Fitting a nanobody to a DUF3846 protein

How does one small binder meet a surface where charged side chains, which favor water, lie beside oily ones that avoid it? That is the problem posed by this DUF3846 domain-containing protein from Eubacteriales.

Our target: MKKETTIKVLMVEPGEHPKEVTLDNNLDALQKAVSIGCEDQGLIEIIGLEDGICLLCNEEGKLLQLEGNRRVGDDIITGVFYILGEDGDGELTSLPQEAMDRYKERFGEPKRYTQSEIDKAMVMRFFYG

Our starting nanobody: QVQLVESGGGLVQAGGSLRLSCAASGSMQTSYAPGWYRQAPGKQRDFLAVIMLTHGRTYADSVKGRFTISRDNAKNTAYLQMNSLKVEDTAVYYCAAMMWQSQYRHYWGQGTQVTVSS

All structures and outcomes here are computed predictions, untested by experiment. Numbering runs sequentially along each chain, not by an antibody scheme. Replacements are always in the binder, and each candidate is compared with the baseline, the best design so far.

We begin with Ser102Tyr in CDR3, the third binding loop. The starting design has no reliable placement, so the serine's contacts are unknown. In this variant, the predicted hold is stronger, and we keep it. Tyr102 lies against the target's Ile47, Val72, Asp75 and Ile77, while its backbone hydrogen-bonds to Glu45 and Arg125. The ring probably supplies an anchor.

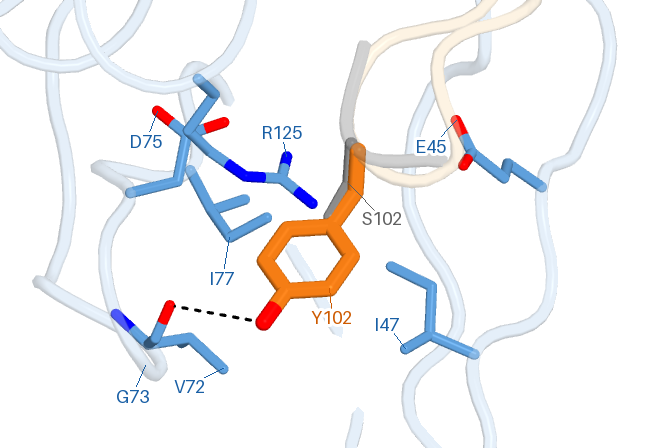
Ser102Tyr, old side chain gray and new orange, with target Ile47, Ile77 and neighbors in blue. In every panel, a dashed line is a polar contact in that particular model; some don't hold up in repeat predictions, and the text doesn't count them.

Next come Ser31Leu in CDR1 and Gln101Ser and Tyr104Gly in CDR3. The old residues hydrogen-bond to target partners including Glu60, Thr78 and Asp75, respectively. Following these replacements, the binder is expected to bind more tightly, and all three stay. The new residues make little contact, but the binder shifts, bringing its Tyr37, Val50 and Ala96 to target Phe126. Trimming CDR3 may permit this reseating.

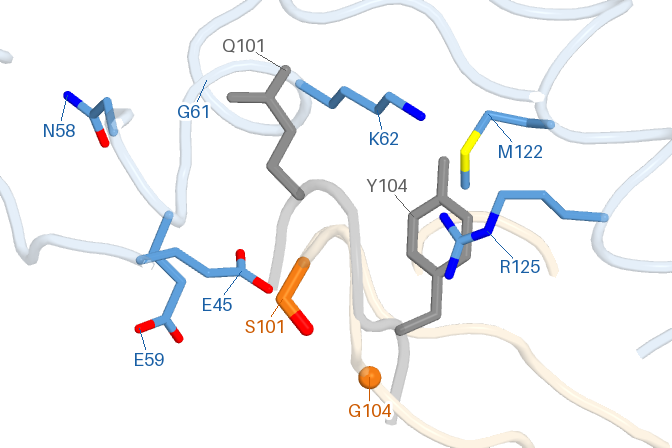
Gln101Ser and Tyr104Gly near target Glu59, Lys62 and Arg125.

Ala33Asp, Pro34Gly and Gly35Leu change CDR1 residues that graze target Phe126. Against the baseline, they are predicted to give a poorer binder. Leu35 meets that ring, but the binder's Tyr37 loses its hydrogen bond and Val50 its packing there, suggesting that added bulk displaces useful neighbors.

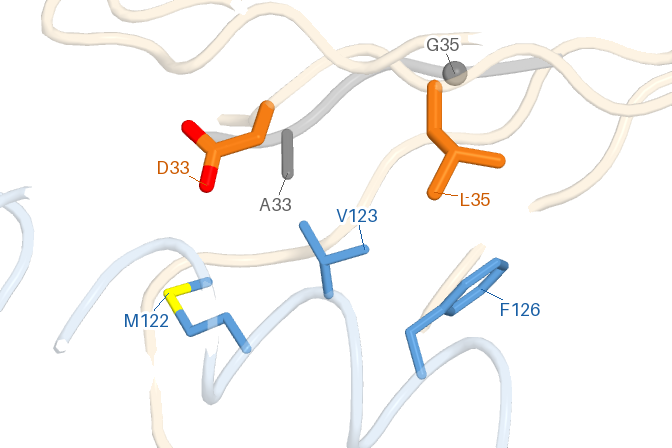
Gly35Leu and Ala33Asp beside target Met122, Val123 and Phe126.

Now take Met98Lys, where the CDR3 methionine rests on target Met122, Arg125 and Phe126. Its computed effect on binding is strongly negative. No reliable complex emerges, so contacts cannot explain why; a charge may be hard to accommodate in this particular setting.

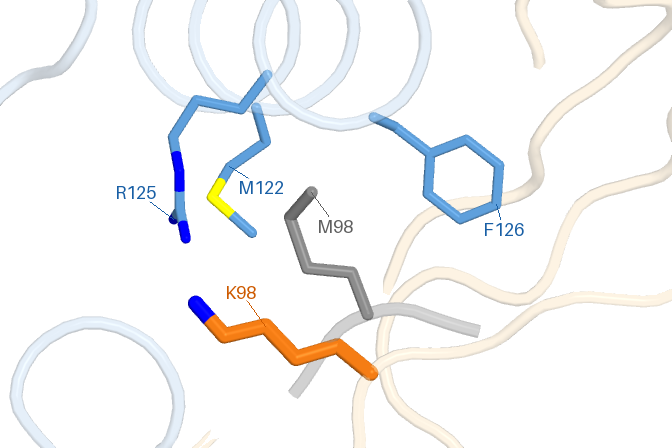
Met98Lys overlaid on the earlier pose, with target Met122, Arg125 and Phe126.

Gly35Leu and Gly104Leu enlarge glycines that brush target Phe126 and Arg125, respectively. As far as predicted binding goes, the pair is detrimental. The leucines reach those residues, but binder Tyr37 loses Phe126 and Met98 loses Arg125. Apparently, filling space can cost better contacts.

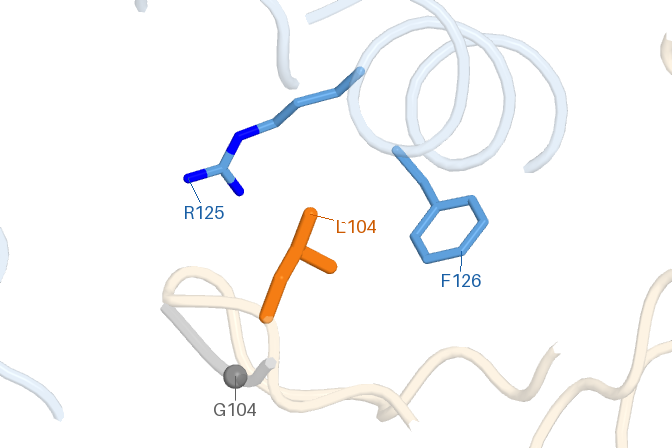
Gly104Leu beside target Arg125 and Phe126.

Consider Met98Lys, Trp100Pro and Tyr102Ile together. Met98 sits as before, Trp100 covers target Glu60 and Leu63, and Tyr102 packs among the target's strands, hydrogen-bonding to Thr78. The modelled hold is far weaker, with no dependable placement. Losing the tyrosine is a plausible cause, though it is not isolated.

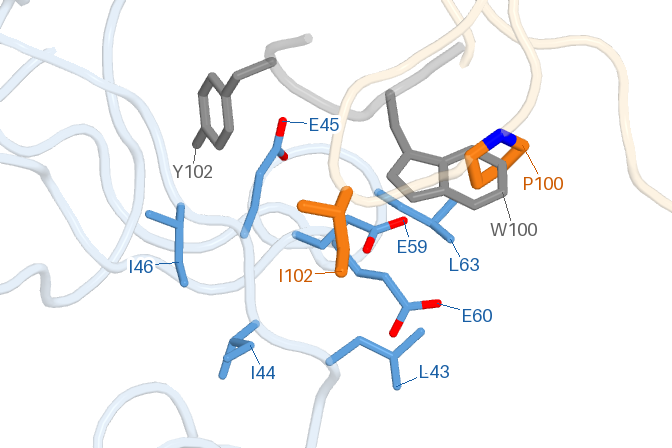
Tyr102Ile and Trp100Pro overlaid on the earlier pose, near target Glu45, Glu60 and Leu63.

Leu53Phe changes a CDR2 contact with target Leu63, and His106Leu a CDR3 contact with Phe126 and Gly129. This binder is expected to bind more tightly and becomes the baseline. Phe53 retains Leu63, and Leu106 retains Phe126. With no new partners, the gain may reflect a better nonpolar fit.

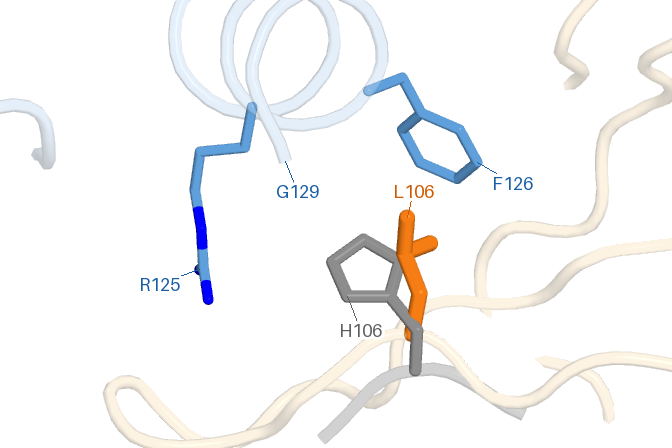
His106Leu with target Arg125, Phe126 and Gly129.

Then come Ala33Met and Gly104Leu. The alanine touches target Phe126, and the glycine's backbone now hydrogen-bonds to Arg125. The pair is predicted to leave a far poorer binder. It finds no convincing position, perhaps because these sites lack room.

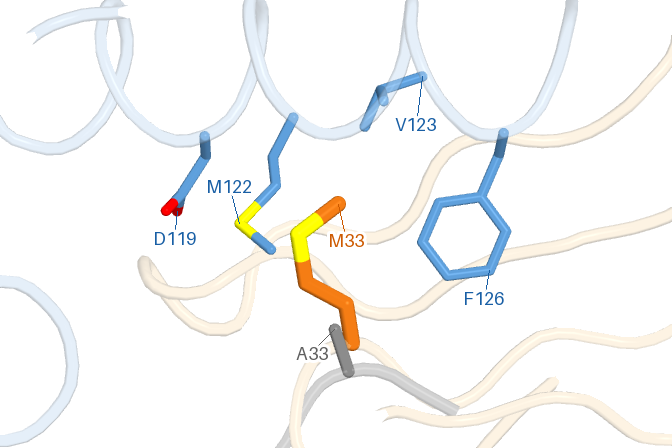
Ala33Met overlaid on the earlier pose, near target Met122 and Phe126.

Tyr32Asp, Thr58Trp and Trp100Phe span all three loops. Tyr32 contacts target Lys62, Leu63 and Met122; Thr58 contacts Val123; Trp100 contacts Glu60 and Leu63. The computed effect is strongly negative. Trp58 adds target Asp119 and Lys120, but Asp32 makes no lasting contact and Phe100 loses Glu60. Those losses seem to outweigh the gains.

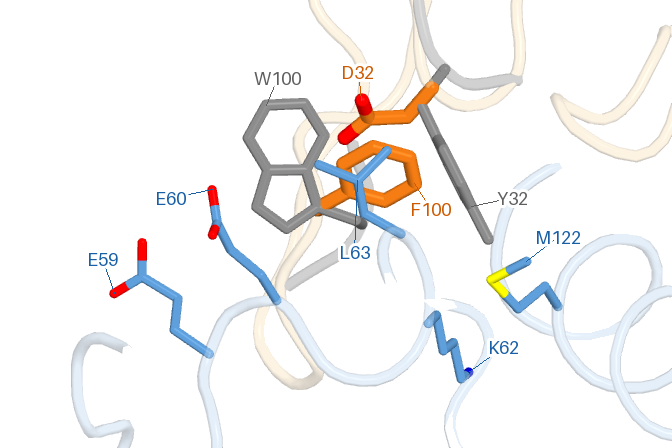
Trp100Phe and Tyr32Asp near target Glu60, Leu63 and Met122.

Ala33Ile, Gly104Glu and Leu106Met alter residues meeting target Phe126 and Arg125. For predicted binding, they are severely detrimental. No trustworthy complex results, again consistent with crowding at binder position 33 or 104.

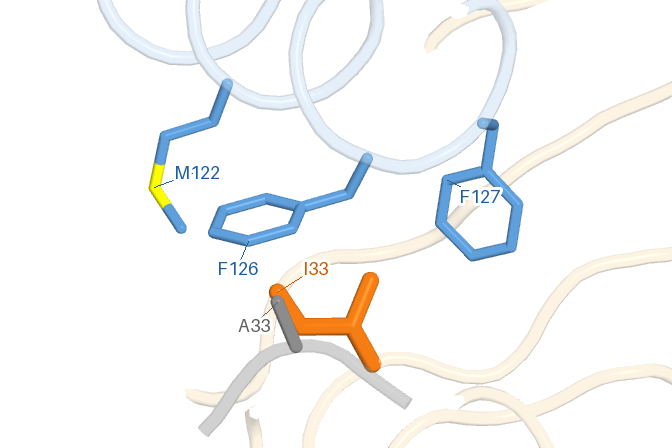
Ala33Ile with target Met122, Phe126 and Phe127.

Now pair Trp100Pro with Gln103Thr. The tryptophan covers target Glu60 and Leu63, while the glutamine hydrogen-bonds to Glu45 and the Ile46 backbone. In this variant, the modelled hold is much weaker. Pro100 keeps only Leu63, and Thr103 keeps Glu45 but loses the Ile46 bond, probably because threonine is shorter.

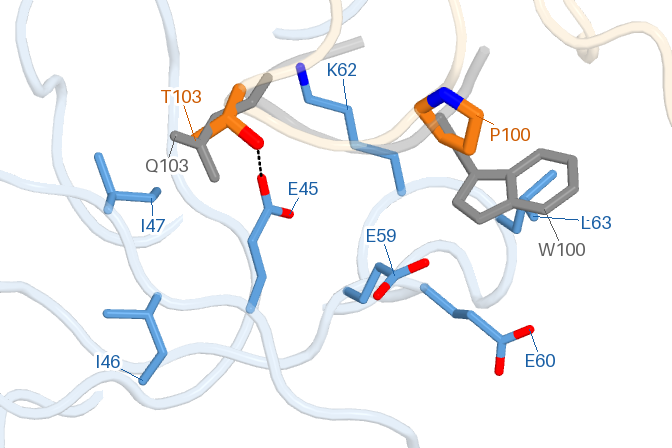
Gln103Thr and Trp100Pro near target Glu45, Ile46 and Leu63.

Next are Thr54Asn, Ser101Lys and Gln103Glu. Thr54 hydrogen-bonds to target Asp119, Ser101 skims Glu45 and Glu59, and Gln103 bonds as just described. This binder is expected to bind far less tightly, and cannot be reliably placed. Repulsion between Glu103 and target Glu45 is one possibility.

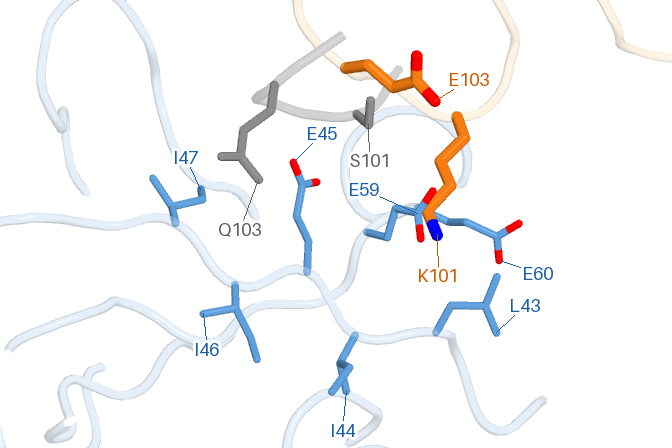
Gln103Glu and Ser101Lys overlaid on the earlier pose, near target Glu45 and Glu59.

Gly56Tyr, in CDR2, comes with Met98Lys and Trp100Pro. The glycine has no stable contact, Met98 touches target Met122, Arg125 and Phe126, and Trp100 touches Glu60 and Leu63. Together they are predicted to make a far better binder, our new baseline. Tyr56 lies along the target's helix at Asp119, Lys120 and Val123. Lys98 meets Met122, Phe126 and Phe127, possibly through attraction between its charge and the rings, while Pro100 keeps both of the tryptophan's partners. Notice that Lys98 and Pro100 previously appeared only in losing candidates. The tyrosine may supply the context they need, but we cannot credit it alone.

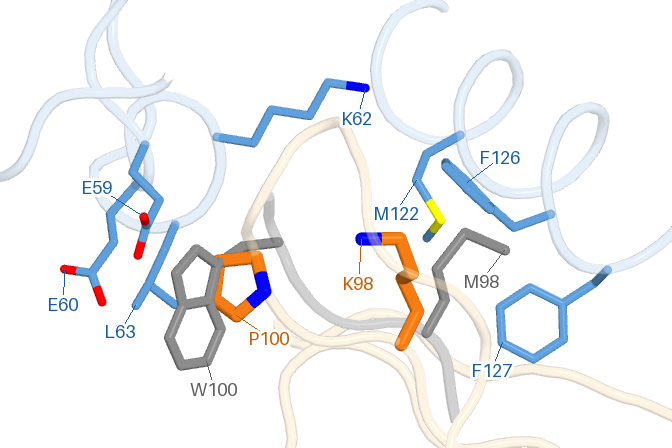
Met98Lys and Trp100Pro with target Leu63, Met122, Phe126 and Phe127.

Back in CDR1, we have Tyr32Val, Ala33Gly and Pro34Met. Tyr32 touches target Lys62, Leu63 and Met122, Ala33 now touches Phe127, and Pro34 has no regular partner. The computed effect is positive, and we carry all three forward. Val32 keeps Leu63, the other two only skim Phe127, and binder Gln29 gains a hydrogen bond to target Glu60. The loop may be settling more comfortably while retaining a nonpolar contact that Asp32 lacked.

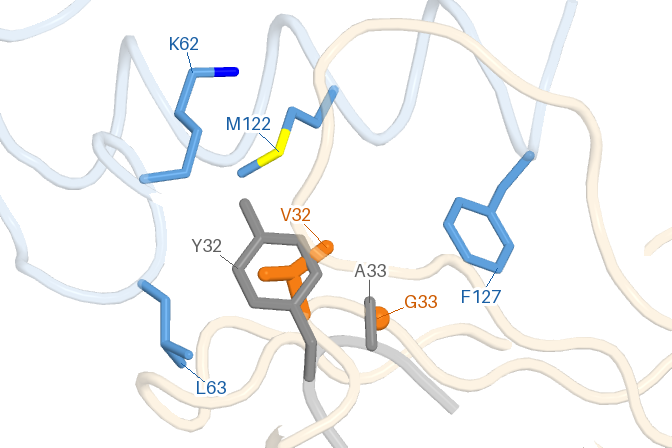
Tyr32Val and Ala33Gly near target Leu63, Met122 and Phe127.

Take Phe53Ile, Lys98Ile and Pro100Asp. Phe53 covers target Lys62, Leu63 and Gln65, Lys98 meets both phenylalanines, and Pro100 touches Leu63. As far as predicted binding goes, these are highly detrimental. Asp100 gains hydrogen bonds to the target's backbone and Ile98 keeps both rings, but Ile53 hardly reaches Leu63. The new bonds may not repay lost aromatic packing and the cost of burying a carboxylate.

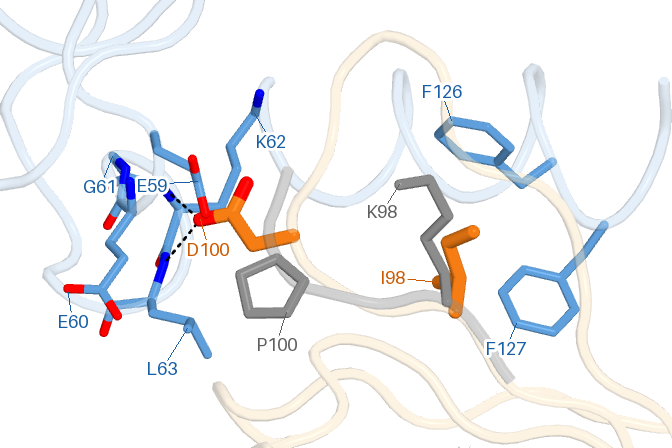
Pro100Asp and Lys98Ile with target Lys62, Leu63, Phe126 and Phe127.

Now consider Gly35Ile, Met52Leu and Ser101Lys. Gly35 grazes target Phe127, Met52 in CDR2 lies on Asp119, Met122 and Val123, and Ser101 touches Glu59. The modelled hold is weaker, so the baseline stands. Ile35 and Leu52 reach target Phe126, and Lys101 adds Glu45, but binder Tyr37 loses its hydrogen bond to the Phe127 backbone. Bulk at position 35 is again a suspect.

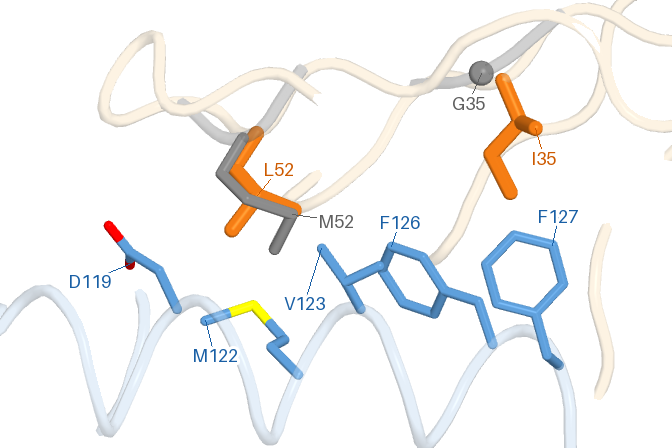
Met52Leu and Gly35Ile near target Met122, Phe126 and Phe127.

The best design overall is therefore the one completed by Tyr32Val, Ala33Gly and Pro34Met, predicted to bind far better than the start.

Its sequence: QVQLVESGGGLVQAGGSLRLSCAASGSMQTLVGMGWYRQAPGKQRDFLAVIMFTHYRTYADSVKGRFTISRDNAKNTAYLQMNSLKVEDTAVYYCAAKMPSYQGRLYWGQGTQVTVSS

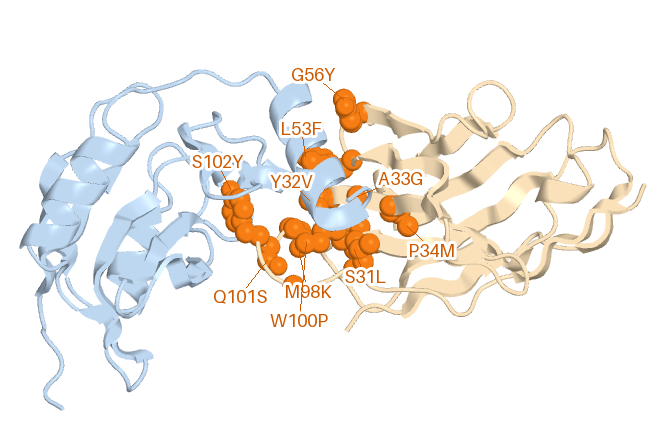
The final complex, target pale blue and binder pale orange, with side chains changed from the start as orange spheres.

So what does this target want? At its strands, the predictions favor a tyrosine at binder position 102, combining packing with hydrogen bonds, and a long, neutral glutamine at 103. Along the helix carrying target Asp119 and Val123, they favor nonpolar Met52, hydrogen-bonding Thr54 and aromatic Tyr56. Target Leu63 suits the binder's nonpolar Val32, Phe53 and Pro100, while target Phe126 and Phe127 suit Lys98 and Leu106. Lys98 and Pro100 are favored only in combination with Tyr56.

The predictions also favor keeping binder positions 33, 35 and 104 small, and preserving framework Tyr37's hydrogen bond to the target's backbone. They caution against acidic side chains at 32, 100 and 103, although those lessons come from combined replacements, and against adding contacts at the expense of ones already in place.